# Reshaping an antibody Fv against a Xanthobacteraceae helix-turn-helix protein

The starting design is an antibody Fv that sits across two parts of its target, a helix-turn-helix protein from Xanthobacteraceae. All structures and binding effects described here are computed, not measured.

Target: MQFPPVSVRQIAAACALLGLTRSELSARAGVEDAILAGLDRAPPDDILIETLRQTLEAAGVDFIDGGAPGVRLRPPPEGLRADQLNASNDG

Starting design: VH: EVKLEESGGGLVQAGGSMKLSCVASGFSFTLYLMNWVRQSPEKGLEWVAEIMPQAYGSATHYAESVKGRFSISRDDSRSTVYLQMNNLRAEDTGIYYCTRIELFSPNPMDYWGQGTSVTVSS VL: DIVLTQSPASLAVSPGQRATISCRPSESVLINGKNRLNWFQQKPGQPPKLLIYAASNLHSGVPARFTGSGSGTDFSLNIHPMEEDDIAMYFCQQRKSGTITFGGGTKLEIK

Here is the predicted structure of the unmutated complex.
């Protein structure tokens, strides 16, 4: 069984969680701003979606697929905040 | 084209207050931890404070020597980090650098500003 | 706080020879197979510049004559061959826990 790909709505939610604008996303992903401006109007190709997914994951987003799609921020890397990192990593 | 520019330093009396600013450009500021590091001939390089990205609640941490006296804050709409310094002491004298860390990058503190000089007189 | 002891405090090396700078953290800075130990160079009148991150990885634009090595509580920065452009202060830094600390620095000069 094949899971659905990351949606345009999940991408928009990821940008909102990170505080990224569309122009910042386009710059980080190496994609022209005009292409991102058109995401809502036409079905995006799979290569574009994968590029955006990878860019946002590198910035700290986990995409949740399956029957209850979502996004969340990854916990900060180990060694940044011992009290926070120890509690998060154990859970 | 990455740039960090500190300002607000100068001469201040012991017990006084001063606010430093660091304006960032050329990168996605909201994704970065921002830090203040100071330097003096007597103590060398000393980390002062950090502030997490806004997405992580802008959480702050301080060196014990400044805790309760200094406050770090950020304004992501202006790409600016601040250091409010209260109850200043002679040992706070030094050059104050602003530096960045991308949270999920292997390159810690890869850019530093030129620094702003703070002198605390008795 | 993790104390970083650098040695020597000062070092003079002839051009073309090898300079070796030591950094010894008071506790291991190894987390999940990665050493949280970095090296910085500071020339007079300039801010520190990143040389090496995670003990042994060269930052972009750093010459290959710089080599970082070591693990846990014993680290070295090697410069070979030594050049006049390498006259500077060198600092190690750790970022293992919620605080960041620096070594006391090593002044490197031409003999």
């Amino acid at each position: 069984m094949q899971f659905p790909p990351v949606s345009v709505r999940q991408i928009a939610a990821a940008c909102a969680l990170l505080g990224l604008t569309r122009s910042e996303l386009s710059a980080r992903a190496g994609v022209e701003d005009a292409i991102l401006a058109g995401l809502d109007r036409a079905p995006p190709d799979d290569i574009l979606i994968e590029t955006l997914r990878q860019t946002l994951e590198a910035a700290g987003v986990d995409f949740i697929d399956g029957g209850a799609p979502g996004v969340r921020l990854r916990p900060p890397p180990e060694g940044l905040r011992a009290d926070q990192l120890n509690a998060s990593n154990d859970g | 084209e990455v740039k960090l520019e500190e300002s607000g330093g100068g001469l201040v009396q012991a017990g006084g207050s001063m606010k430093l600013s660091c304006v960032a450009s050329g990168f996605s500021f909201t994704l970065y931890l921002m830090n203040w590091v100071r330097q003096s001939p007597e103590k060398g390089l000393e980390w002062v404070a950090e502030i997490m990205p806004q997405a992580y609640g802008s959480a702050t941490h301080y060196a014990e020597s400044v805790k309760g006296r200094f406050s770090i804050s950020r304004d992501d709409s202006r790409s600016t980090v601040y250091l409010q310094m209260n109850n200043l002491r002679a040992e706070d004298t030094g050059i104050y650098y602003c530096t960045r860390i991308e949270l999920f990058s292997p390159n810690p503190m890869d850019y530093w500003g030129q620094g702003t000089s703070v002198t605390v007189s008795s | 706080d993790i104390v970083l002891t650098q040695s020597p405090a000062s070092l003079a090396v002839s051009p073309g020879q090898r300079a070796t700078i030591s950094c010894r953290p008071s506790e291991s800075v190894l987390i999940n197979g990665k050493n949280r130990l970095n090296w910085f160079q500071q020339k007079p009148g300039q801010p520190p510049k990143l040389l090496i991150y995670a003990a042994s990885n060269l930052h972009s634009g750093v010459p290959a004559r710089f080599t970082g090595s070591g693990s846990g509580t014993d680290f070295s920065l090697n410069i070979h061959p030594m050049e006049e452009d390498d006259i500077a202060m060198y600092f190690c830094q750790q970022r293992k826990s919620g605080t960041i600390t620096f070594g006391g620095g090593t002044k490197l000069e031409i003999k």

Binder residues carry HC (heavy chain) or LC (light chain) and are numbered sequentially along each chain; residues without a prefix are the target's. On the target's helices, HC Leu31 rests against Leu18, Leu20 and Arg28, and HC Glu102 forms a salt bridge with Arg28. HC Tyr56, HC Leu103 and HC Phe104 gather around the proline-rich stretch from Leu73 to Pro77, while the light chain meets Glu78, Gly79 and Leu80.

Each mutant is made from, and compared with, the best design so far, called the parent.

## 1. HC L31T + HC Y56R + HC L103N

HC Leu31 in CDR-H1 covers Leu18, Leu20 and Arg28, and HC Leu103 in CDR-H3 touches Pro77. HC Tyr56 in CDR-H2 lies on Leu73 and Pro76 and hydrogen-bonds to the Arg74 backbone.

The predicted effect is strongly negative, and no reliable pose emerges. Making three packing residues more polar at once probably costs too much nonpolar contact.

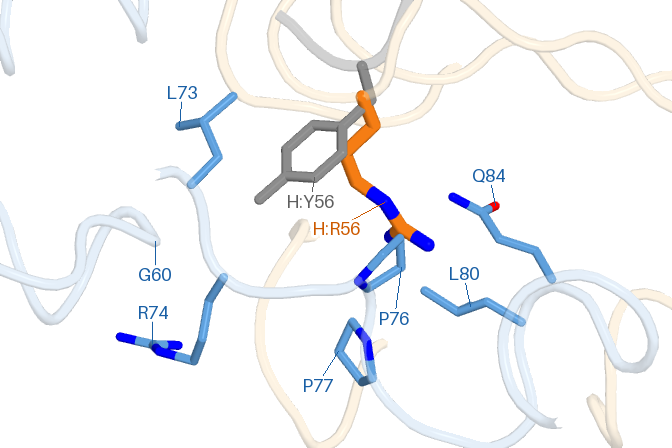
HC Y56R, overlaid on the parent's pose near Leu73, Arg74 and Pro76, with the old side chain gray, the new one orange and target residues blue. These views use one predicted model apiece and draw its polar contacts as dashes; the text follows the consensus of the predictions, so the two can differ.

## 2. HC L103W + LC I31L + LC K96L

HC Leu103 rests on Pro77, LC Ile31 in CDR-L1 lies against Glu78, and LC Lys96 in CDR-L3 grazes Gly79.

Computed binding falls sharply, leaving the complex without a dependable model. Tryptophan may be too bulky beside the target's prolines, though either light-chain substitution could contribute.

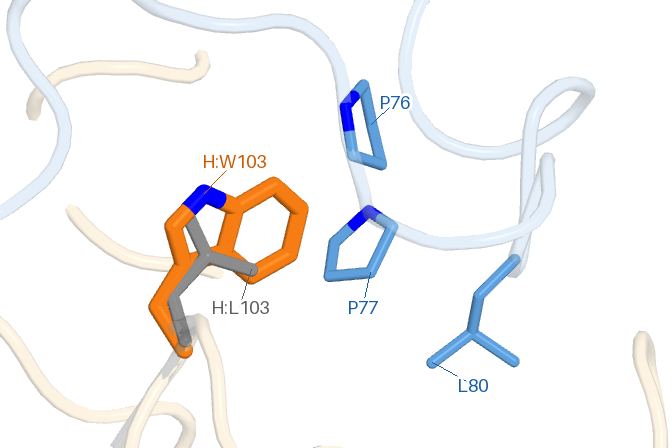
HC L103W beside Pro76, Pro77 and Leu80.

## 3. HC M52F + HC F104H + LC R36Y

HC Met52 in CDR-H2 hardly reaches Pro76. HC Phe104 in CDR-H3 contacts Ala59, Gly60, Arg74 and Pro77, and LC Arg36 in CDR-L1 hydrogen-bonds to the Glu78 backbone.

The modelled interface improves, and this mutant becomes the parent. HC Phe52 packs against Pro76 and Leu80, LC Tyr36 lies along Glu78 and Gly79, and HC His104 keeps the old contacts except Pro77. HC Leu103 also gains Pro76. Flat rings suit proline and exposed backbone, which may explain the gain, but the credit cannot be divided.

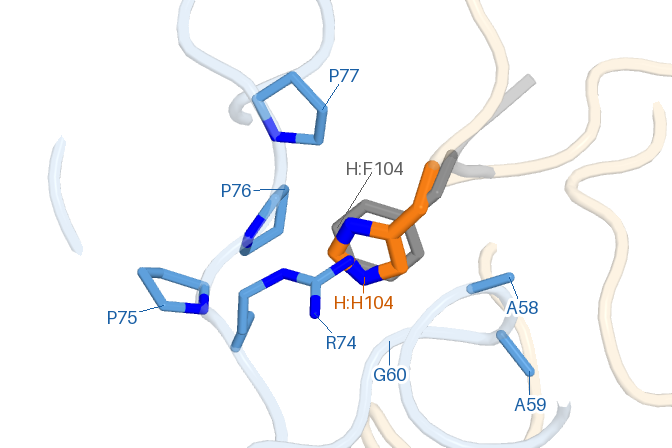
HC F104H among Ala59, Gly60, Arg74 and Pro77.

## 4. HC E102S + LC R95K + LC S97I

HC Glu102 in CDR-H3 supplies the salt bridge to Arg28. In CDR-L3, LC Arg95 leans on Leu80 and LC Ser97 now only brushes Arg81.

This combination is predicted to be very harmful, and its placement is uncertain. Serine cannot replace the charge pairing, and branched isoleucine may crowd CDR-L3.

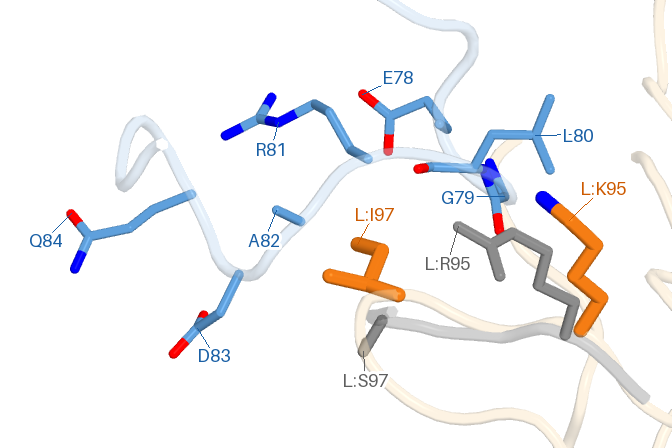
LC S97I + LC R95K, overlaid on the parent's pose near Gly79, Leu80 and Arg81.

## 5. HC H104Y + LC I31A + LC Y36F

HC His104 sits against Ala59, Gly60 and Arg74. LC Ile31 and LC Tyr36 both contact Glu78, and the tyrosine also covers Gly79.

Computed binding goes down. Yet HC Tyr104 adds Pro77 and hydrogen bonds to the Arg74 and Pro75 backbone, and LC Phe36 retains its packing. LC Ala31 nearly loses Glu78, which may outweigh those additions. More contacts at one position do not guarantee a better design.

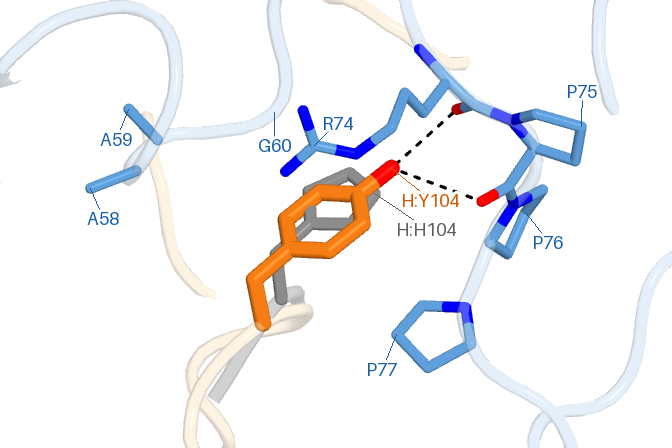
HC H104Y with Ala59, Gly60, Arg74, Pro75 and Pro77.

## 6. HC A55V + HC I101L + LC S97K

All three positions make only slight contact: HC Ala55 in CDR-H2 with Leu17, Leu18 and Leu73, HC Ile101 in CDR-H3 with Leu80, and LC Ser97 with Arg81.

The predicted effect is negative. HC Val55 packs against Leu17 and Leu73, while HC Leu101 stays marginal and LC Lys97 just skims Gly79 and Gln84. The contacts do not explain the loss, although burdening CDR-L3 with a long, charged side chain is one possibility.

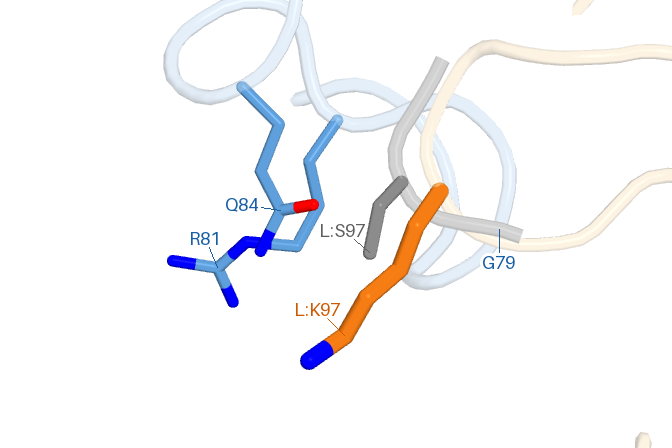
LC S97K near Gly79, Arg81 and Gln84.

## 7. HC T30I + HC Y56L + LC Y36H

HC Thr30 in CDR-H1 touches Gly19 and hydrogen-bonds to the Leu18 backbone. HC Tyr56 holds Leu73, Arg74 and Pro76, and LC Tyr36 covers Glu78 and Gly79.

The modelled interface deteriorates badly. HC Ile30 contacts Gly19 and Leu20 without the hydrogen bond, HC Leu56 scarcely reaches Leu73 and Pro76, and LC His36 keeps only a trace of Gly79. Shortening both tyrosines is the likely cost, and leucine cannot bond to Arg74 through its side chain.

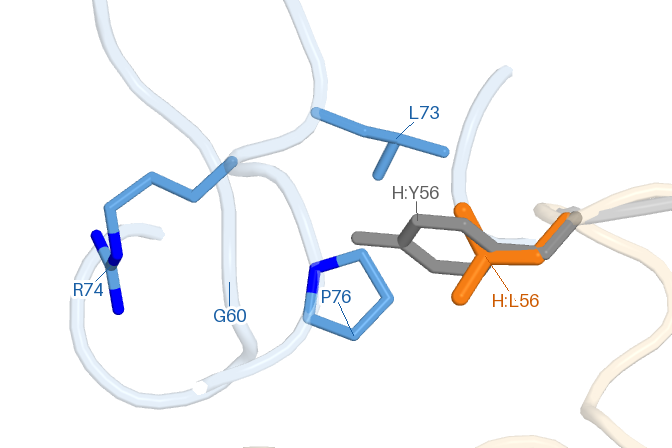
HC Y56L facing Leu73, Arg74 and Pro76.

## 8. HC Y56I + HC E102D + LC N32H

HC Tyr56 spans Leu73 to Pro76, HC Glu102 pairs with Arg28, and LC Asn32 in CDR-L1 lightly touches Glu78 in this parent.

Computed binding drops steeply, with no trustworthy pose. Isoleucine lacks tyrosine's ring and hydroxyl, and aspartate, one carbon shorter than glutamate, may keep the charge but miss Arg28.

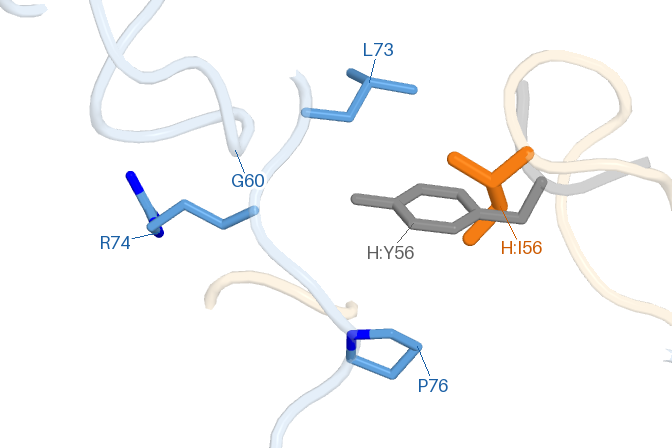
HC Y56I, overlaid on the parent's pose beside Leu73, Arg74 and Pro76.

## 9. HC Y56D + LC Y36L + LC S97N

HC Tyr56 packs against Leu73 and Pro76, LC Tyr36 against Glu78 and Gly79, and LC Ser97 is in faint contact with Arg81.

The predicted effect is severely negative, and the binding mode is unresolved. Both aromatic surfaces are gone, and aspartate would bring a charge to a largely nonpolar patch.

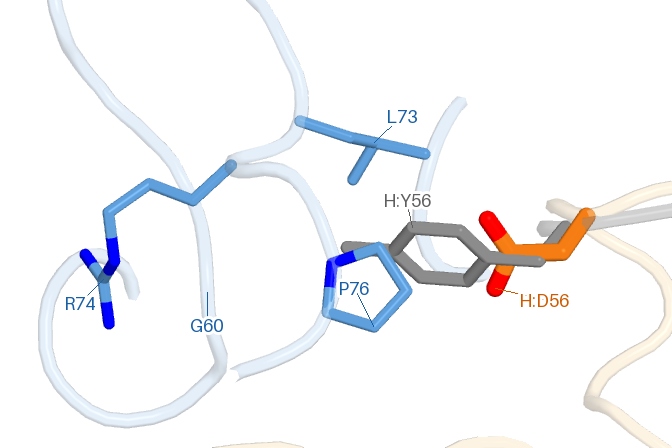
HC Y56D, overlaid on the parent's pose next to Gly60, Leu73, Arg74 and Pro76.

## 10. HC I101V + HC L103M + LC K96R

HC Leu103 contacts Pro76, Pro77 and Leu80, whereas HC Ile101 only grazes Leu80 and LC Lys96 only grazes Gly79.

These substitutions are predicted to be harmless, but bring no gain, so the parent stays. HC Met103 keeps both prolines while losing Leu80, and the other two positions remain peripheral. A flexible nonpolar side chain of about leucine's size appears adequate here.

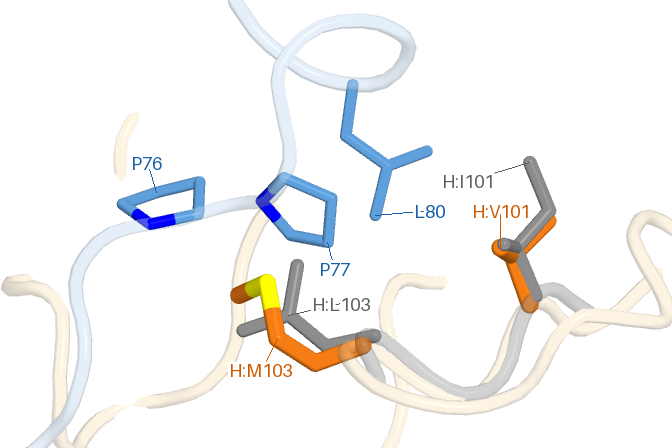
HC L103M + HC I101V near Pro76, Pro77 and Leu80.

## 11. HC L31F + HC A55M + HC L103W

HC Leu31 nestles among Leu18, Leu20, Arg28 and Ala59. HC Ala55 is just within reach of Leu17, Leu18 and Leu73, and HC Leu103 lies on Pro76, Pro77 and Leu80.

Computed binding goes far down, and no convincing complex forms. All three side chains grow, so crowding is a plausible cause. HC L103W is shared with mutant 2, though never tested alone.

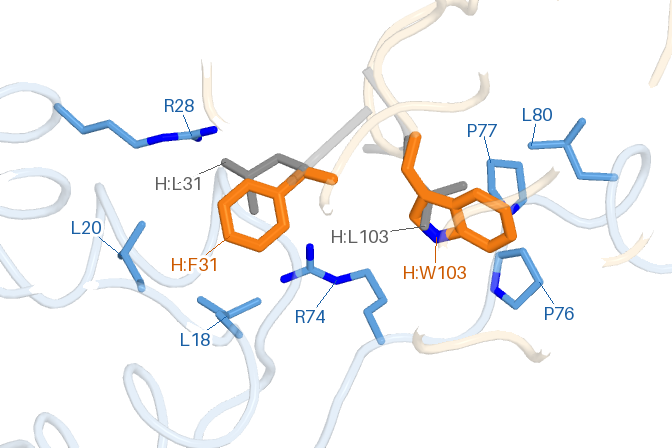
HC L31F + HC L103W with Leu18, Leu20, Arg28, Pro76 and Pro77.

## 12. HC S28T + HC T30V + LC N32S

HC Ser28 in CDR-H1 brushes Leu20 and Arg28, HC Thr30 bonds to the Leu18 backbone beside Gly19, and LC Asn32 has a slight hold on Glu78.

The predicted effect is positive, and the mutant replaces the parent. HC Thr28 packs against Glu24 and Arg28, HC Val30 keeps Gly19, and HC Ala55 settles onto Leu18. LC Ser32 is still marginal. Threonine's added methyl may improve the fit to the helix, and the lost hydrogen bond at HC position 30 is evidently affordable.

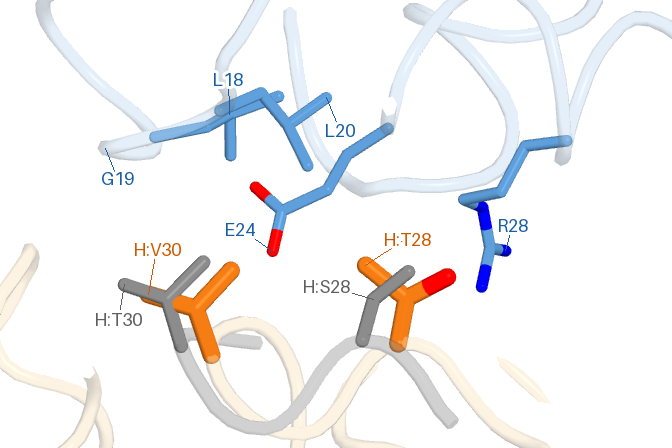
HC T30V + HC S28T against Leu18, Gly19, Glu24 and Arg28.

## 13. HC I101T + LC K34T + LC S97G

HC Ile101 hardly touches Leu80, LC Lys34 in CDR-L1 has no stable target contact, and LC Ser97 now rests on Gln84.

Computed binding goes up, and all three substitutions are carried forward. Neither threonine contacts the target steadily, but LC Gly97 makes a backbone-to-backbone hydrogen bond with Gly79, and LC Tyr36 also bonds to the Gly79 backbone. In the framework, HC Lys67 gains Asp90 while HC His61 loses Leu85. Glycine probably lets the two main chains approach, recovering a bond that serine made in the starting design.

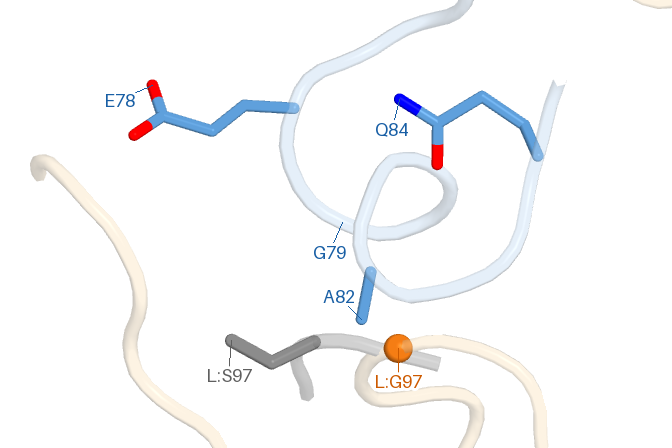
LC S97G near Glu78, Gly79 and Gln84.

## 14. HC V30L + HC H104F + LC G97D

HC Val30 touches Gly19, HC His104 contacts Ala59, Gly60 and Arg74, and LC Gly97 bonds to Gly79.

The modelled interface deteriorates. HC Leu30 adds Leu20 and HC Phe104 adds Pro75 through Pro77, but LC Asp97 forfeits the backbone bond. Elsewhere, HC Thr28 leaves Glu24 and Arg28, and HC Thr60 loses a hydrogen bond to Asp90. The larger side chains may shift the binder enough to cost more than they add.

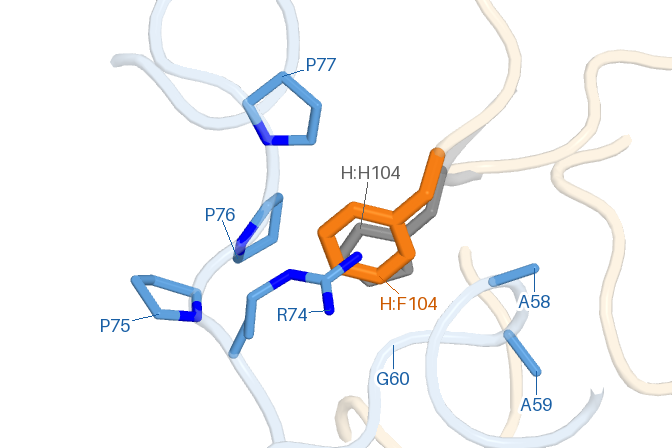
HC H104F beside Ala59, Gly60 and Arg74 through Pro77.

## 15. HC L33Y + HC L103S + LC K96R

HC Leu33 in CDR-H1 makes no lasting target contact, HC Leu103 covers Pro76 and Pro77, and LC Lys96 skims Gly79.

The set is predicted to be highly harmful. HC Tyr33 reaches Leu80, but HC Ser103 abandons both prolines and only brushes Ala59, and HC Phe52 loses Pro76. LC Arg96 remains peripheral and was tolerated in mutant 10, so uncovering the prolines is the likeliest cause.

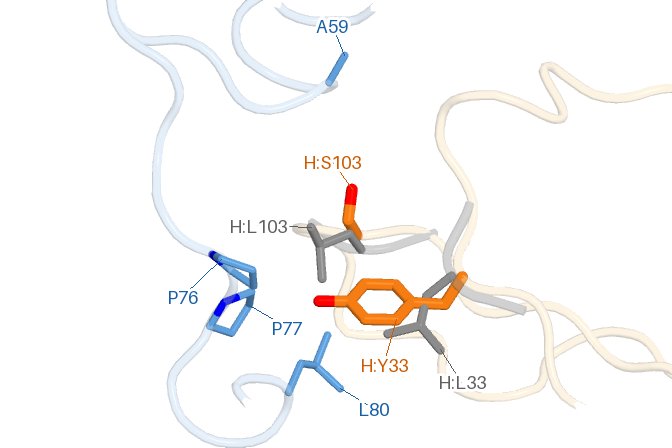
HC L103S + HC L33Y with Ala59, Pro76, Pro77 and Leu80.

## 16. HC T28K + HC L31M + HC H104T

HC Thr28 lies against Glu24 and Arg28, HC Leu31 against Leu18, Leu20, Arg28 and Ala59, and HC His104 against Ala59, Gly60 and Arg74.

Computed binding declines greatly, and the pose cannot be assigned with confidence. Lysine could be repelled by Arg28 despite the nearby Glu24, methionine lacks leucine's branched shape, and threonine offers less surface than a ring. Any of these could matter.

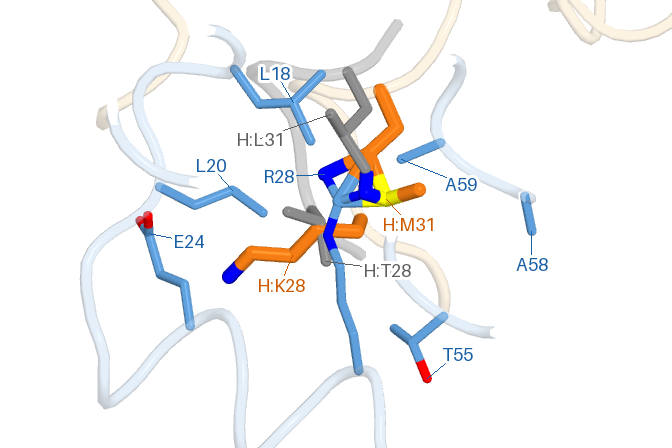
HC L31M + HC T28K near Leu18, Leu20, Glu24, Arg28 and Ala59.

## 17. HC A55E + HC Y56L + LC G97R

HC Ala55 touches Leu18. HC Tyr56 covers Leu73, Pro75 and Pro76 while bonding to Arg74, and LC Gly97 pairs with the Gly79 backbone.

The predicted effect is again strongly negative, with no credible pose. The tyrosine is lost, glutamate would face the target's leucines, and arginine may obstruct the close approach to Gly79.

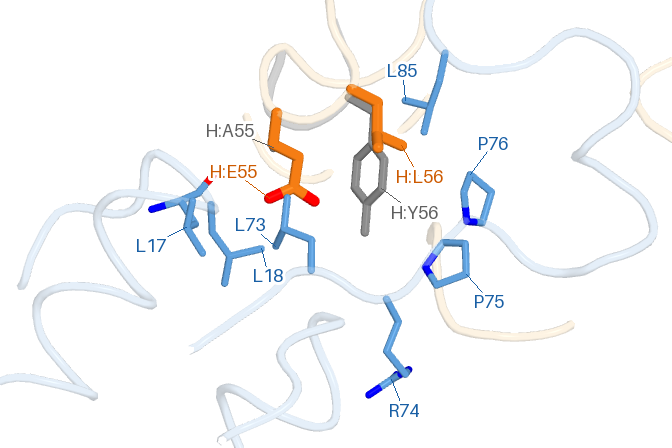
HC Y56L + HC A55E, overlaid on the parent's pose by Leu17, Leu18, Leu73 and Pro76.

## 18. HC F52L + HC A59Y + LC R95Y

HC Phe52 rests on Pro76, HC Ala59 in CDR-H2 grazes Ser88, and LC Arg95 packs against Leu80.

The modelled interface deteriorates markedly. HC Leu52 scarcely meets Pro76 and HC Tyr59 only brushes Asn86, although LC Tyr95 keeps Leu80. HC His104 also loses Ala59, and LC Tyr36 loses its bond to Gly79. Removing the ring from Pro76 may loosen the fit, but the two new tyrosines could share responsibility.

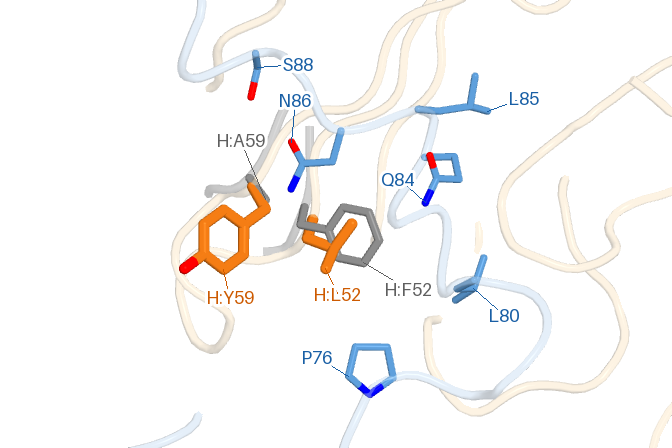
HC A59Y + HC F52L with Pro76, Leu80, Asn86 and Ser88.

## The resulting design

The best design is mutant 13, which also carries the substitutions of mutants 3 and 12. Its predicted binding is far better than that of the starting design, and its interface is modelled with confidence.

Final design: VH: EVKLEESGGGLVQAGGSMKLSCVASGFTFVLYLMNWVRQSPEKGLEWVAEIFPQAYGSATHYAESVKGRFSISRDDSRSTVYLQMNNLRAEDTGIYYCTRTELHSPNPMDYWGQGTSVTVSS VL: DIVLTQSPASLAVSPGQRATISCRPSESVLISGTNYLNWFQQKPGQPPKLLIYAASNLHSGVPARFTGSGSGTDFSLNIHPMEEDDIAMYFCQQRKGGTITFGGGTKLEIK

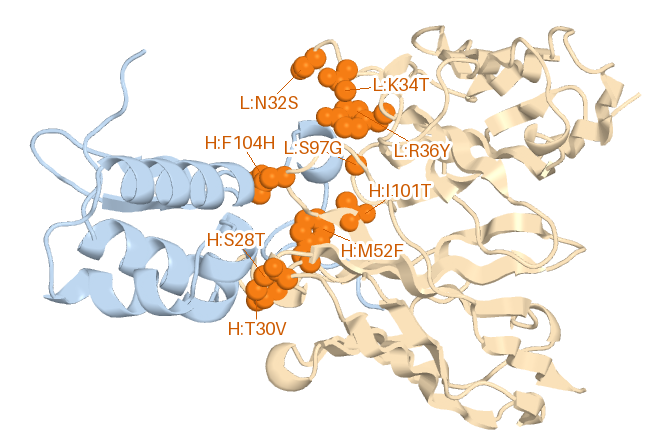
The whole final complex, with the target pale blue, the binder pale orange and side chains that differ from the start as orange spheres.

## What the target wants from a binder

Because substitutions always came in groups, preferences at single positions are inferences. Around Leu73 to Pro77, the predictions favor rings and medium-sized nonpolar side chains: HC Tyr56 with its hydrogen bond to Arg74, HC Phe52 on Pro76, and leucine or methionine at HC position 103. Compact HC His104 suits the surface at Ala59, Gly60 and Arg74.

On the helices, they favor HC Leu31 against the target's leucines and HC Glu102 opposite Arg28, flanked by the small HC Thr28, HC Val30 and HC Ala55. At Glu78 to Leu80, they favor LC Tyr36 and LC Gly97 for bonding to the Gly79 backbone, supported by LC Ile31, LC Arg95 and LC Ser32, which hydrogen-bonds to Glu78 in the final model. Framework residues HC Thr60, HC His61, HC Tyr62 and HC Lys67 also meet the target's tail, Ser88 to Gly91, but were never varied.

The predictions argue against replacing HC Tyr56 or HC Leu31, shortening HC Glu102, placing a polar or very bulky residue at HC position 103, or putting anything larger than serine at LC position 97. Extra bulk is disfavored when its new contacts come at the expense of existing ones.